User: The target is dephospho-CoA kinase from Bifidobacterium: MRIGLTGGIAAGKSTVAARLSELGALLIDYDALAHDVVRPGGVALPRIEVEFGSAVLNADGTLNRSWMADHVFGKDAQPDARARLDAIEHPLIYAEASLAEQLHPEARIIVHDVPLLAEVIDTIPFSFDHIITVEAPVCLRLERMTEERGMSLEQAEARIRHQSSEEERRAIADIVIDSVQPMARMMDQVNEVYQGFLAELDGAAA
The starting nanobody, numbered sequentially along its chain, is: EVQLVESGGGVVQPGGSLRLSCVASRILINTDRMAWYRQTPGNQRDWLATIGGYDRTNYADSVKGRFTVSRDNAKNTVYLQMNSLRPEDTALYYCRDVKTSYWGQGTLVTVSS
All structures and outcomes here are computed, with a modelled interface score rather than an experiment judging each design.

What do R56Y and S101G do? Binder R56 lies against target D174 and I175 and forms a salt bridge with E200, while binder S101 hydrogen-bonds to target D122.

Model: Together they are predicted to be harmless, and the start remains the best design so far. Y56 rests on target H130, D174 and I175, and G101 only grazes D122. The lost polar contacts may be dispensable, or offset by the new packing.

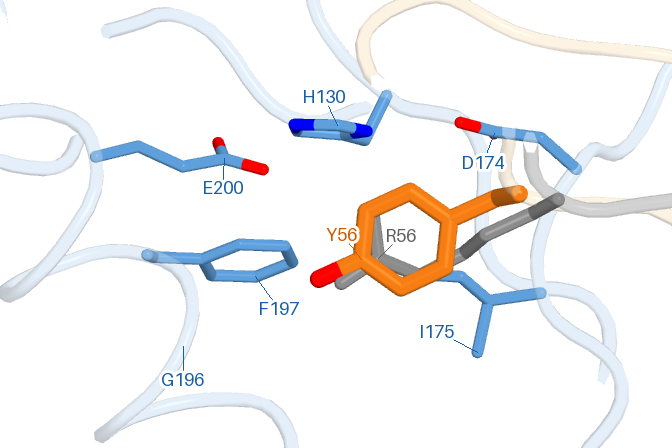
R56Y with target H130, D174, I175 and E200, showing the old side chain in gray, the new in orange and the target in blue. Dashes in these pictures mark polar contacts in a single prediction; the description keeps to bonds found in a majority of the models.

User: What about R56K with R96N? Binder R56 pairs with target E200, and R96 in CDR3 pairs with target D122.

Model: This design is predicted to bind much more weakly and has no reliable pose. Lysine keeps the charge while asparagine removes it, so R96N is the likelier cause, though neither swap is isolated.

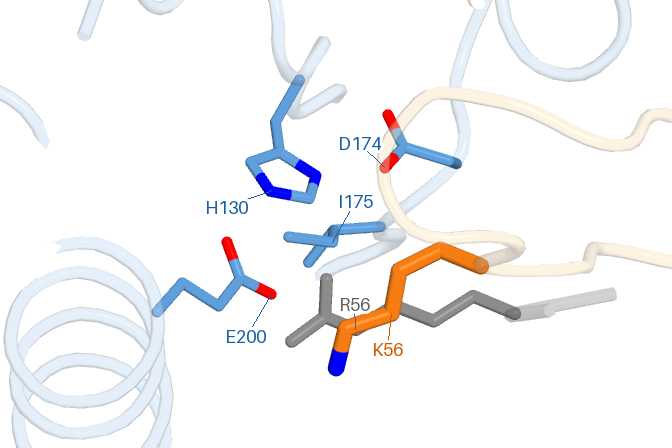
R56K with target H130, D174, I175 and E200.

User: And G52A with K99Q? Binder G52 in CDR2 brushes target D174, and K99 in CDR3 leans on target S127.

Model: The pair is far inferior by the score, and its placement is uncertain. The added methyl or the lost charge could be responsible.

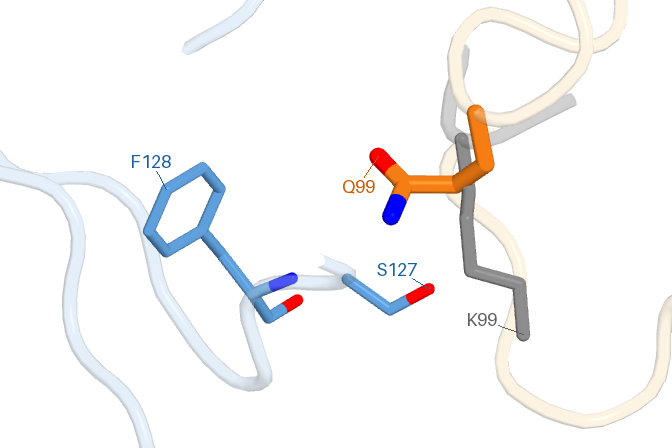
K99Q beside target S127 and F128.

User: How do G53A and Y59D fare? Binder G53 skims target H130 and D174, and Y59 hydrogen-bonds through its backbone to target R170.

Model: Predicted binding is about unchanged, so neither is kept. A53 makes the same light contacts and D59 keeps the bond, plausibly because a backbone bond needs no particular side chain.

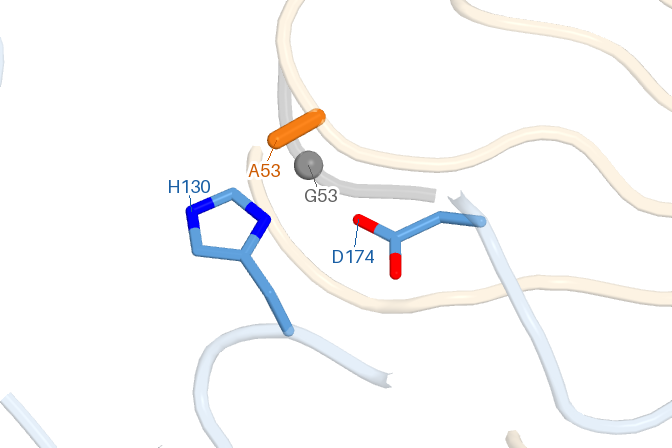
G53A beside target H130 and D174.

User: Take G52Q alone, replacing the glycine that brushes target D174.

Model: It is predicted to be very harmful, leaving no dependable pose. There may be little room here, or the loop may need a backbone shape that glycine adopts most easily.

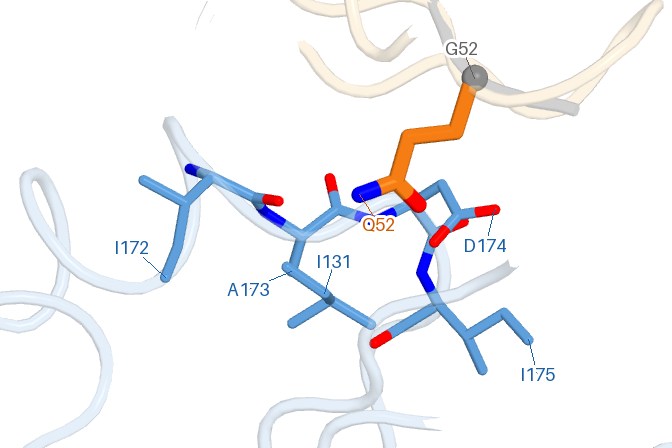
G52Q laid onto the earlier design's pose, near target I172, A173 and D174.

User: What of R33S and T50S? Binder R33 in CDR1 hydrogen-bonds to the backbone of target F128 and I172 and contacts I131, A173 and D174. Binder T50 bonds to the backbone of target A171.

Model: Much weaker binding is predicted, with no settled pose. Serine cannot match arginine's reach and lacks threonine's methyl, so either swap could leave a gap.

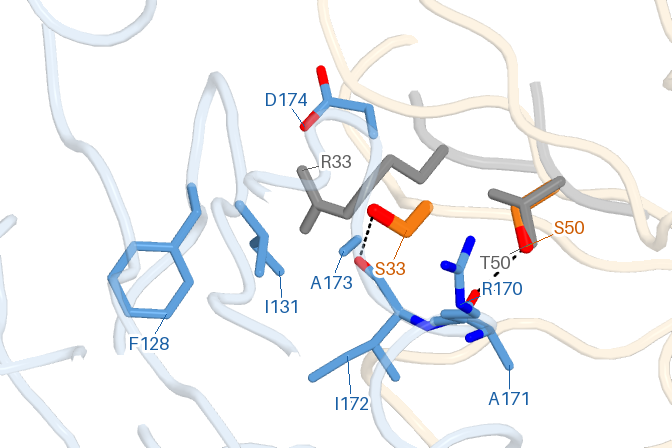
R33S and T50S with target F128, I131, A171, I172 and D174.

User: What happens with R96M, at the salt bridge to target D122?

Model: By the score it is greatly inferior, and the complex is poorly defined. Methionine is long but neutral. Since the design with neutral N96 also suffers, the positive charge probably matters.

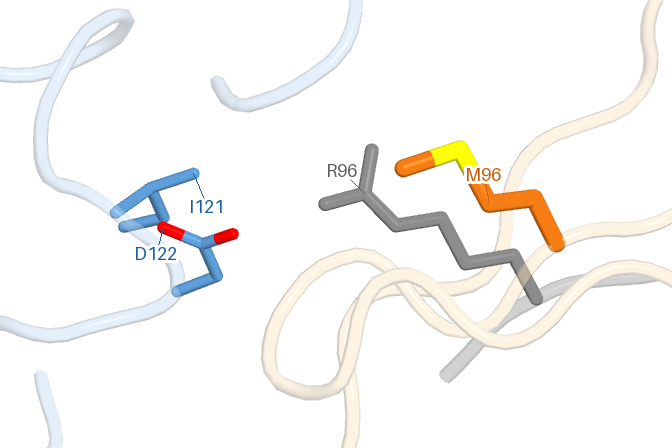
R96M near target I121 and D122.

User: And S101T, where the serine hydrogen-bonds to target D122?

Model: The swap is predicted to be harmful, and no clear pose emerges. Glycine is tolerated here alongside R56Y, so threonine's branched bulk is a better suspect than loss of the bond.

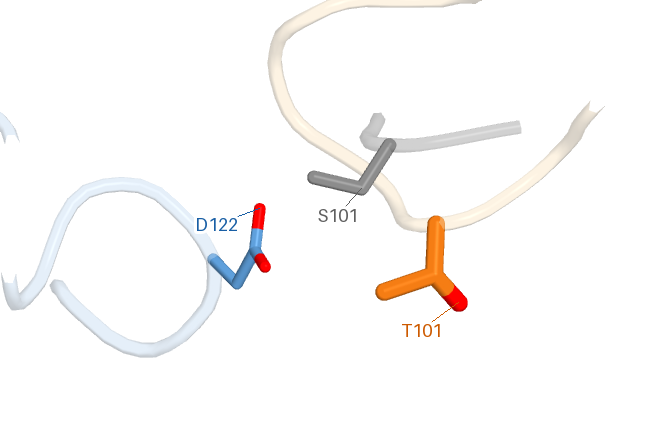
S101T beside target D122.

User: Consider T31R with R56G. Binder T31 has no consistent target contact, while R56 touches target D174, I175 and E200.

Model: This design is predicted to bind more weakly, with an uncertain pose. Glycine gives up the packing that arginine and tyrosine both supply, which may explain it, but T31R could contribute.

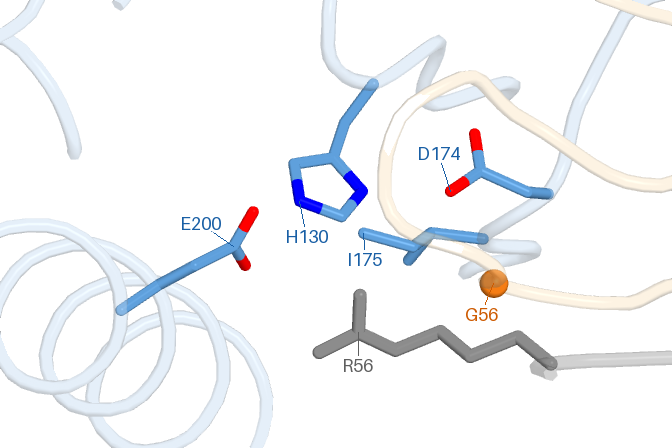
R56G with target H130, D174, I175 and E200.

User: How about Y54F and N58H? Binder Y54 rests on target E200, and N58 hydrogen-bonds to both the backbone and side chain of target R170.

Model: The result is inferior by the score and lacks a trustworthy pose. Phenylalanine removes a hydroxyl near an acid, and histidine may not reproduce asparagine's bonding geometry. Their effects cannot be separated.

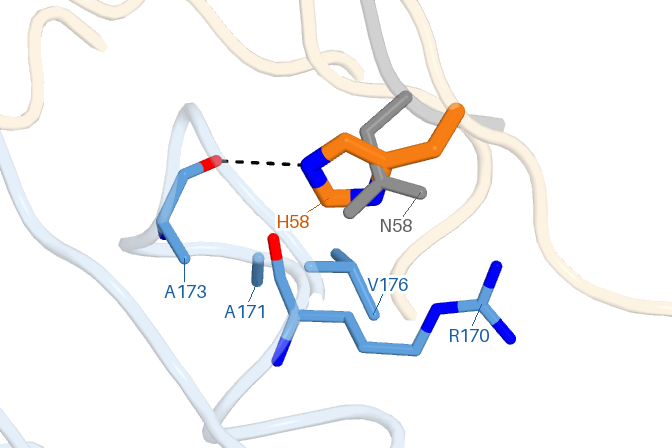
N58H with target R170, A171, A173 and V176.

User: What does G52E do at the glycine next to target D174?

Model: Predicted binding is far weaker, with no convincing pose. Charge repulsion may contribute, but designs with neutral alanine or glutamine suffer too, suggesting a need for glycine itself.

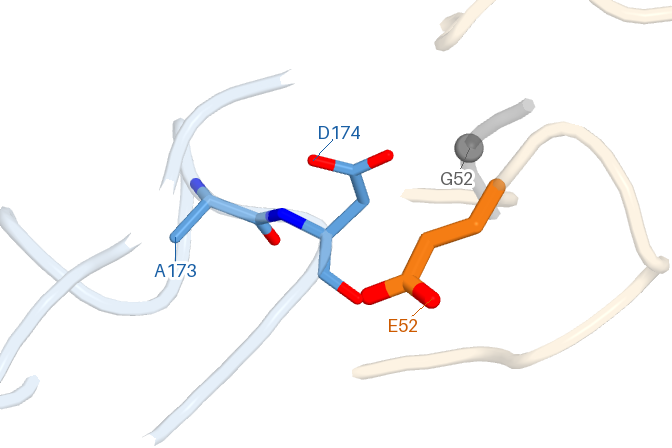
G52E near target A173 and D174.

User: And Y54K alone, replacing the tyrosine on target E200?

Model: It is predicted to bind more tightly and becomes the best design so far. K54 still lies against E200, and binder T50 gains packing on target A171. A flexible, positive side chain may suit this acidic spot better than a ring, although no salt bridge appears.

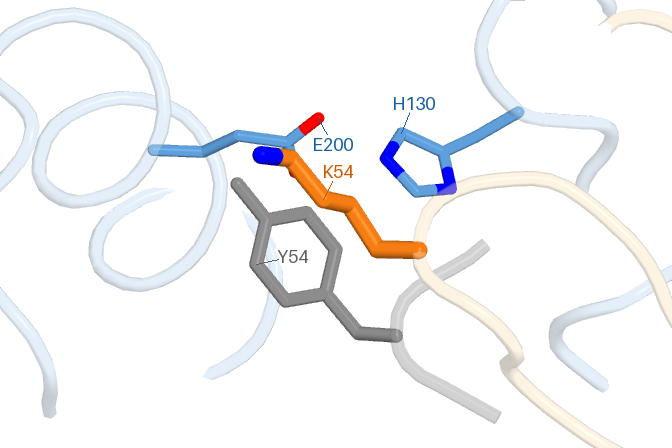
Y54K beside target H130 and E200.

User: On that design, what do R33H and K99R do? Here binder R33 bonds to the backbone of target F128 and I172, contacts H130 and I131, and forms a salt bridge with D174. Binder K99 bonds to the backbone of target I121, I124 and F126.

Model: The pair is predicted to be helpful, and both swaps carry forward. H33 sits against target H130, I131 and D174 and hydrogen-bonds to D174. R99 bonds to target S127, and binder N58 gains contact with target V176. Histidine may fit more compactly, and arginine offers more hydrogen-bond donors, but neither earns sole credit.

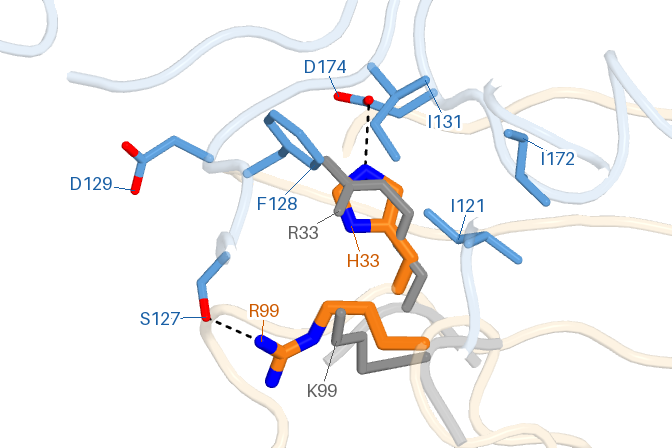
R33H and K99R with target I121, S127, F128, I131, I172 and D174.

User: What about A35N? That binder alanine only just reaches target A171.

Model: It is far inferior by the score. N35 gains a hydrogen bond to the backbone of target A171, but binder W47 loses its backbone bond to target E167. The larger side chain may nudge the framework out of position.

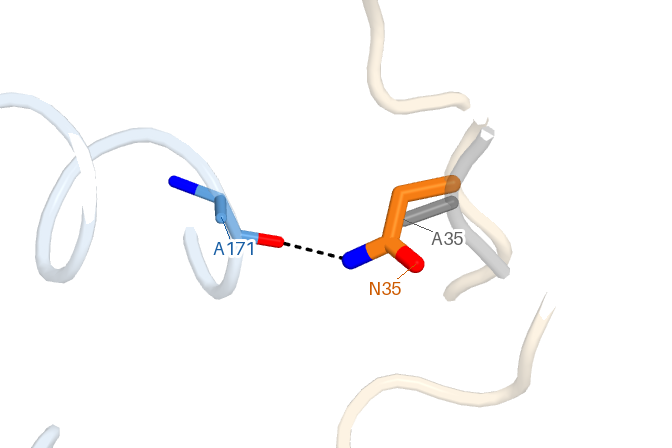
A35N beside target A171.

User: How do D32K and K54S fare? Binder D32 makes no lasting target contact, and K54 lies against target H130 and E200.

Model: Tighter binding is predicted, making this the best design so far. S54 hydrogen-bonds to E200, and binder N58 adds a bond to the backbone of target A173. Position 54 thus seems not to require a charge. K32 makes no steady contact, so the contacts leave any share it has unexplained.

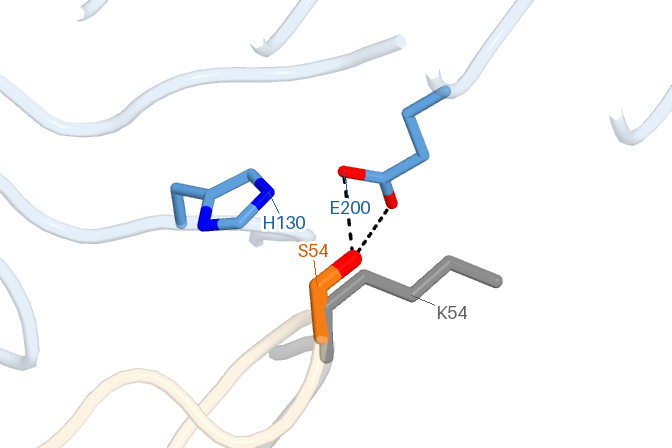
K54S beside target H130 and E200.

User: Take N58W with V98I. Binder N58 now bonds to target R170 and A173 and touches V176, while V98 sits against target I172.

Model: Together they are predicted to be very harmful, and the pose becomes unreliable. Tryptophan probably disrupts asparagine's bonds, though the larger isoleucine could also crowd the target.

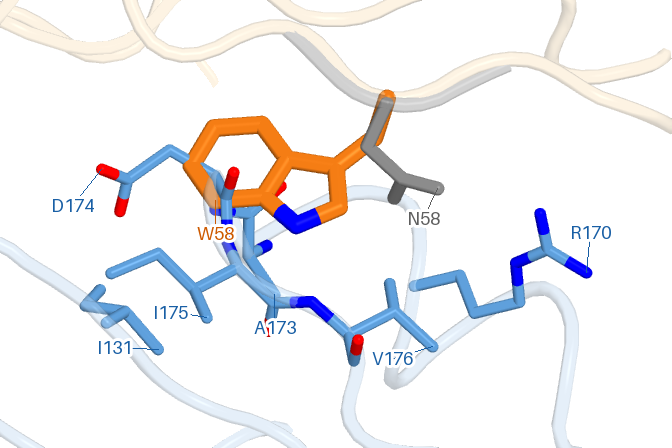
N58W laid onto the earlier design's pose, near target R170, A173 and V176.

User: And T50V with N58Y? Binder T50 touches target A171 and bonds to its backbone, while N58 holds target R170 and A173.

Model: This design is predicted to bind far more weakly, with no firm pose. Valine lacks threonine's hydroxyl, and tyrosine is much bulkier than asparagine. Every design with a ring at 58 loses ground, but each includes a second swap.

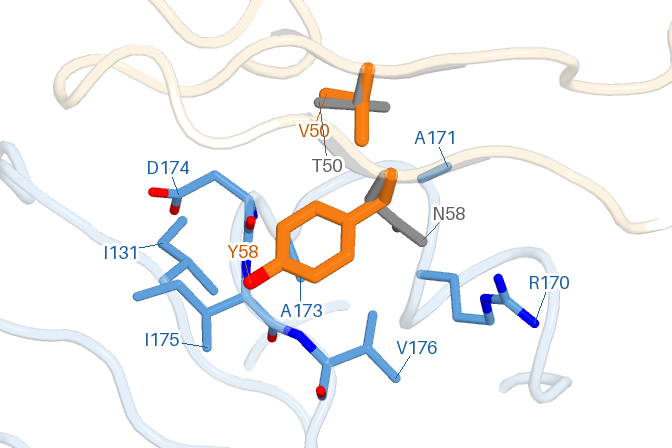
N58Y and T50V laid onto the earlier design's pose, near target R170, A171, A173 and V176.

User: Which design is best overall?

Model: The one carrying D32K, R33H, Y54S and K99R, which has a confidently modelled interface and is predicted to bind much more tightly than the start: EVQLVESGGGVVQPGGSLRLSCVASRILINTKHMAWYRQTPGNQRDWLATIGGSDRTNYADSVKGRFTVSRDNAKNTVYLQMNSLRPEDTALYYCRDVRTSYWGQGTLVTVSS

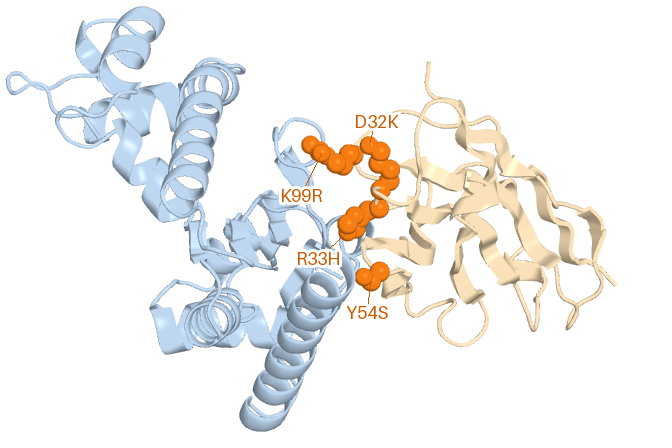
The whole final complex, with the target pale blue, the binder pale orange and the changed side chains as orange spheres.

User: What does this target want from a binder?

Model: The predictions favor hydrogen bonds to its exposed backbone. Binder T50 and N58 supply compact polar groups to target R170, A171 and A173, while R99 reaches the backbone of target I121, I124 and F126, as well as S127. Binder H33 and S54 offer donors to target D174 and E200, and binder D61 pairs with target R170. Packing comes from binder W47 on target E167, R170 and A171, V98 on target I172, and a long or aromatic residue at 56 on target H130, D174 and I175.

They also favor keeping binder G52, small residues at 35 and 101, and a positive R96, although its salt bridge is absent from the final model. The swaps to avoid are those that add bulk at 35, 52 or 101 or neutralize 96 and, less certainly, those that put rings at 58 or strip the side chain from 56.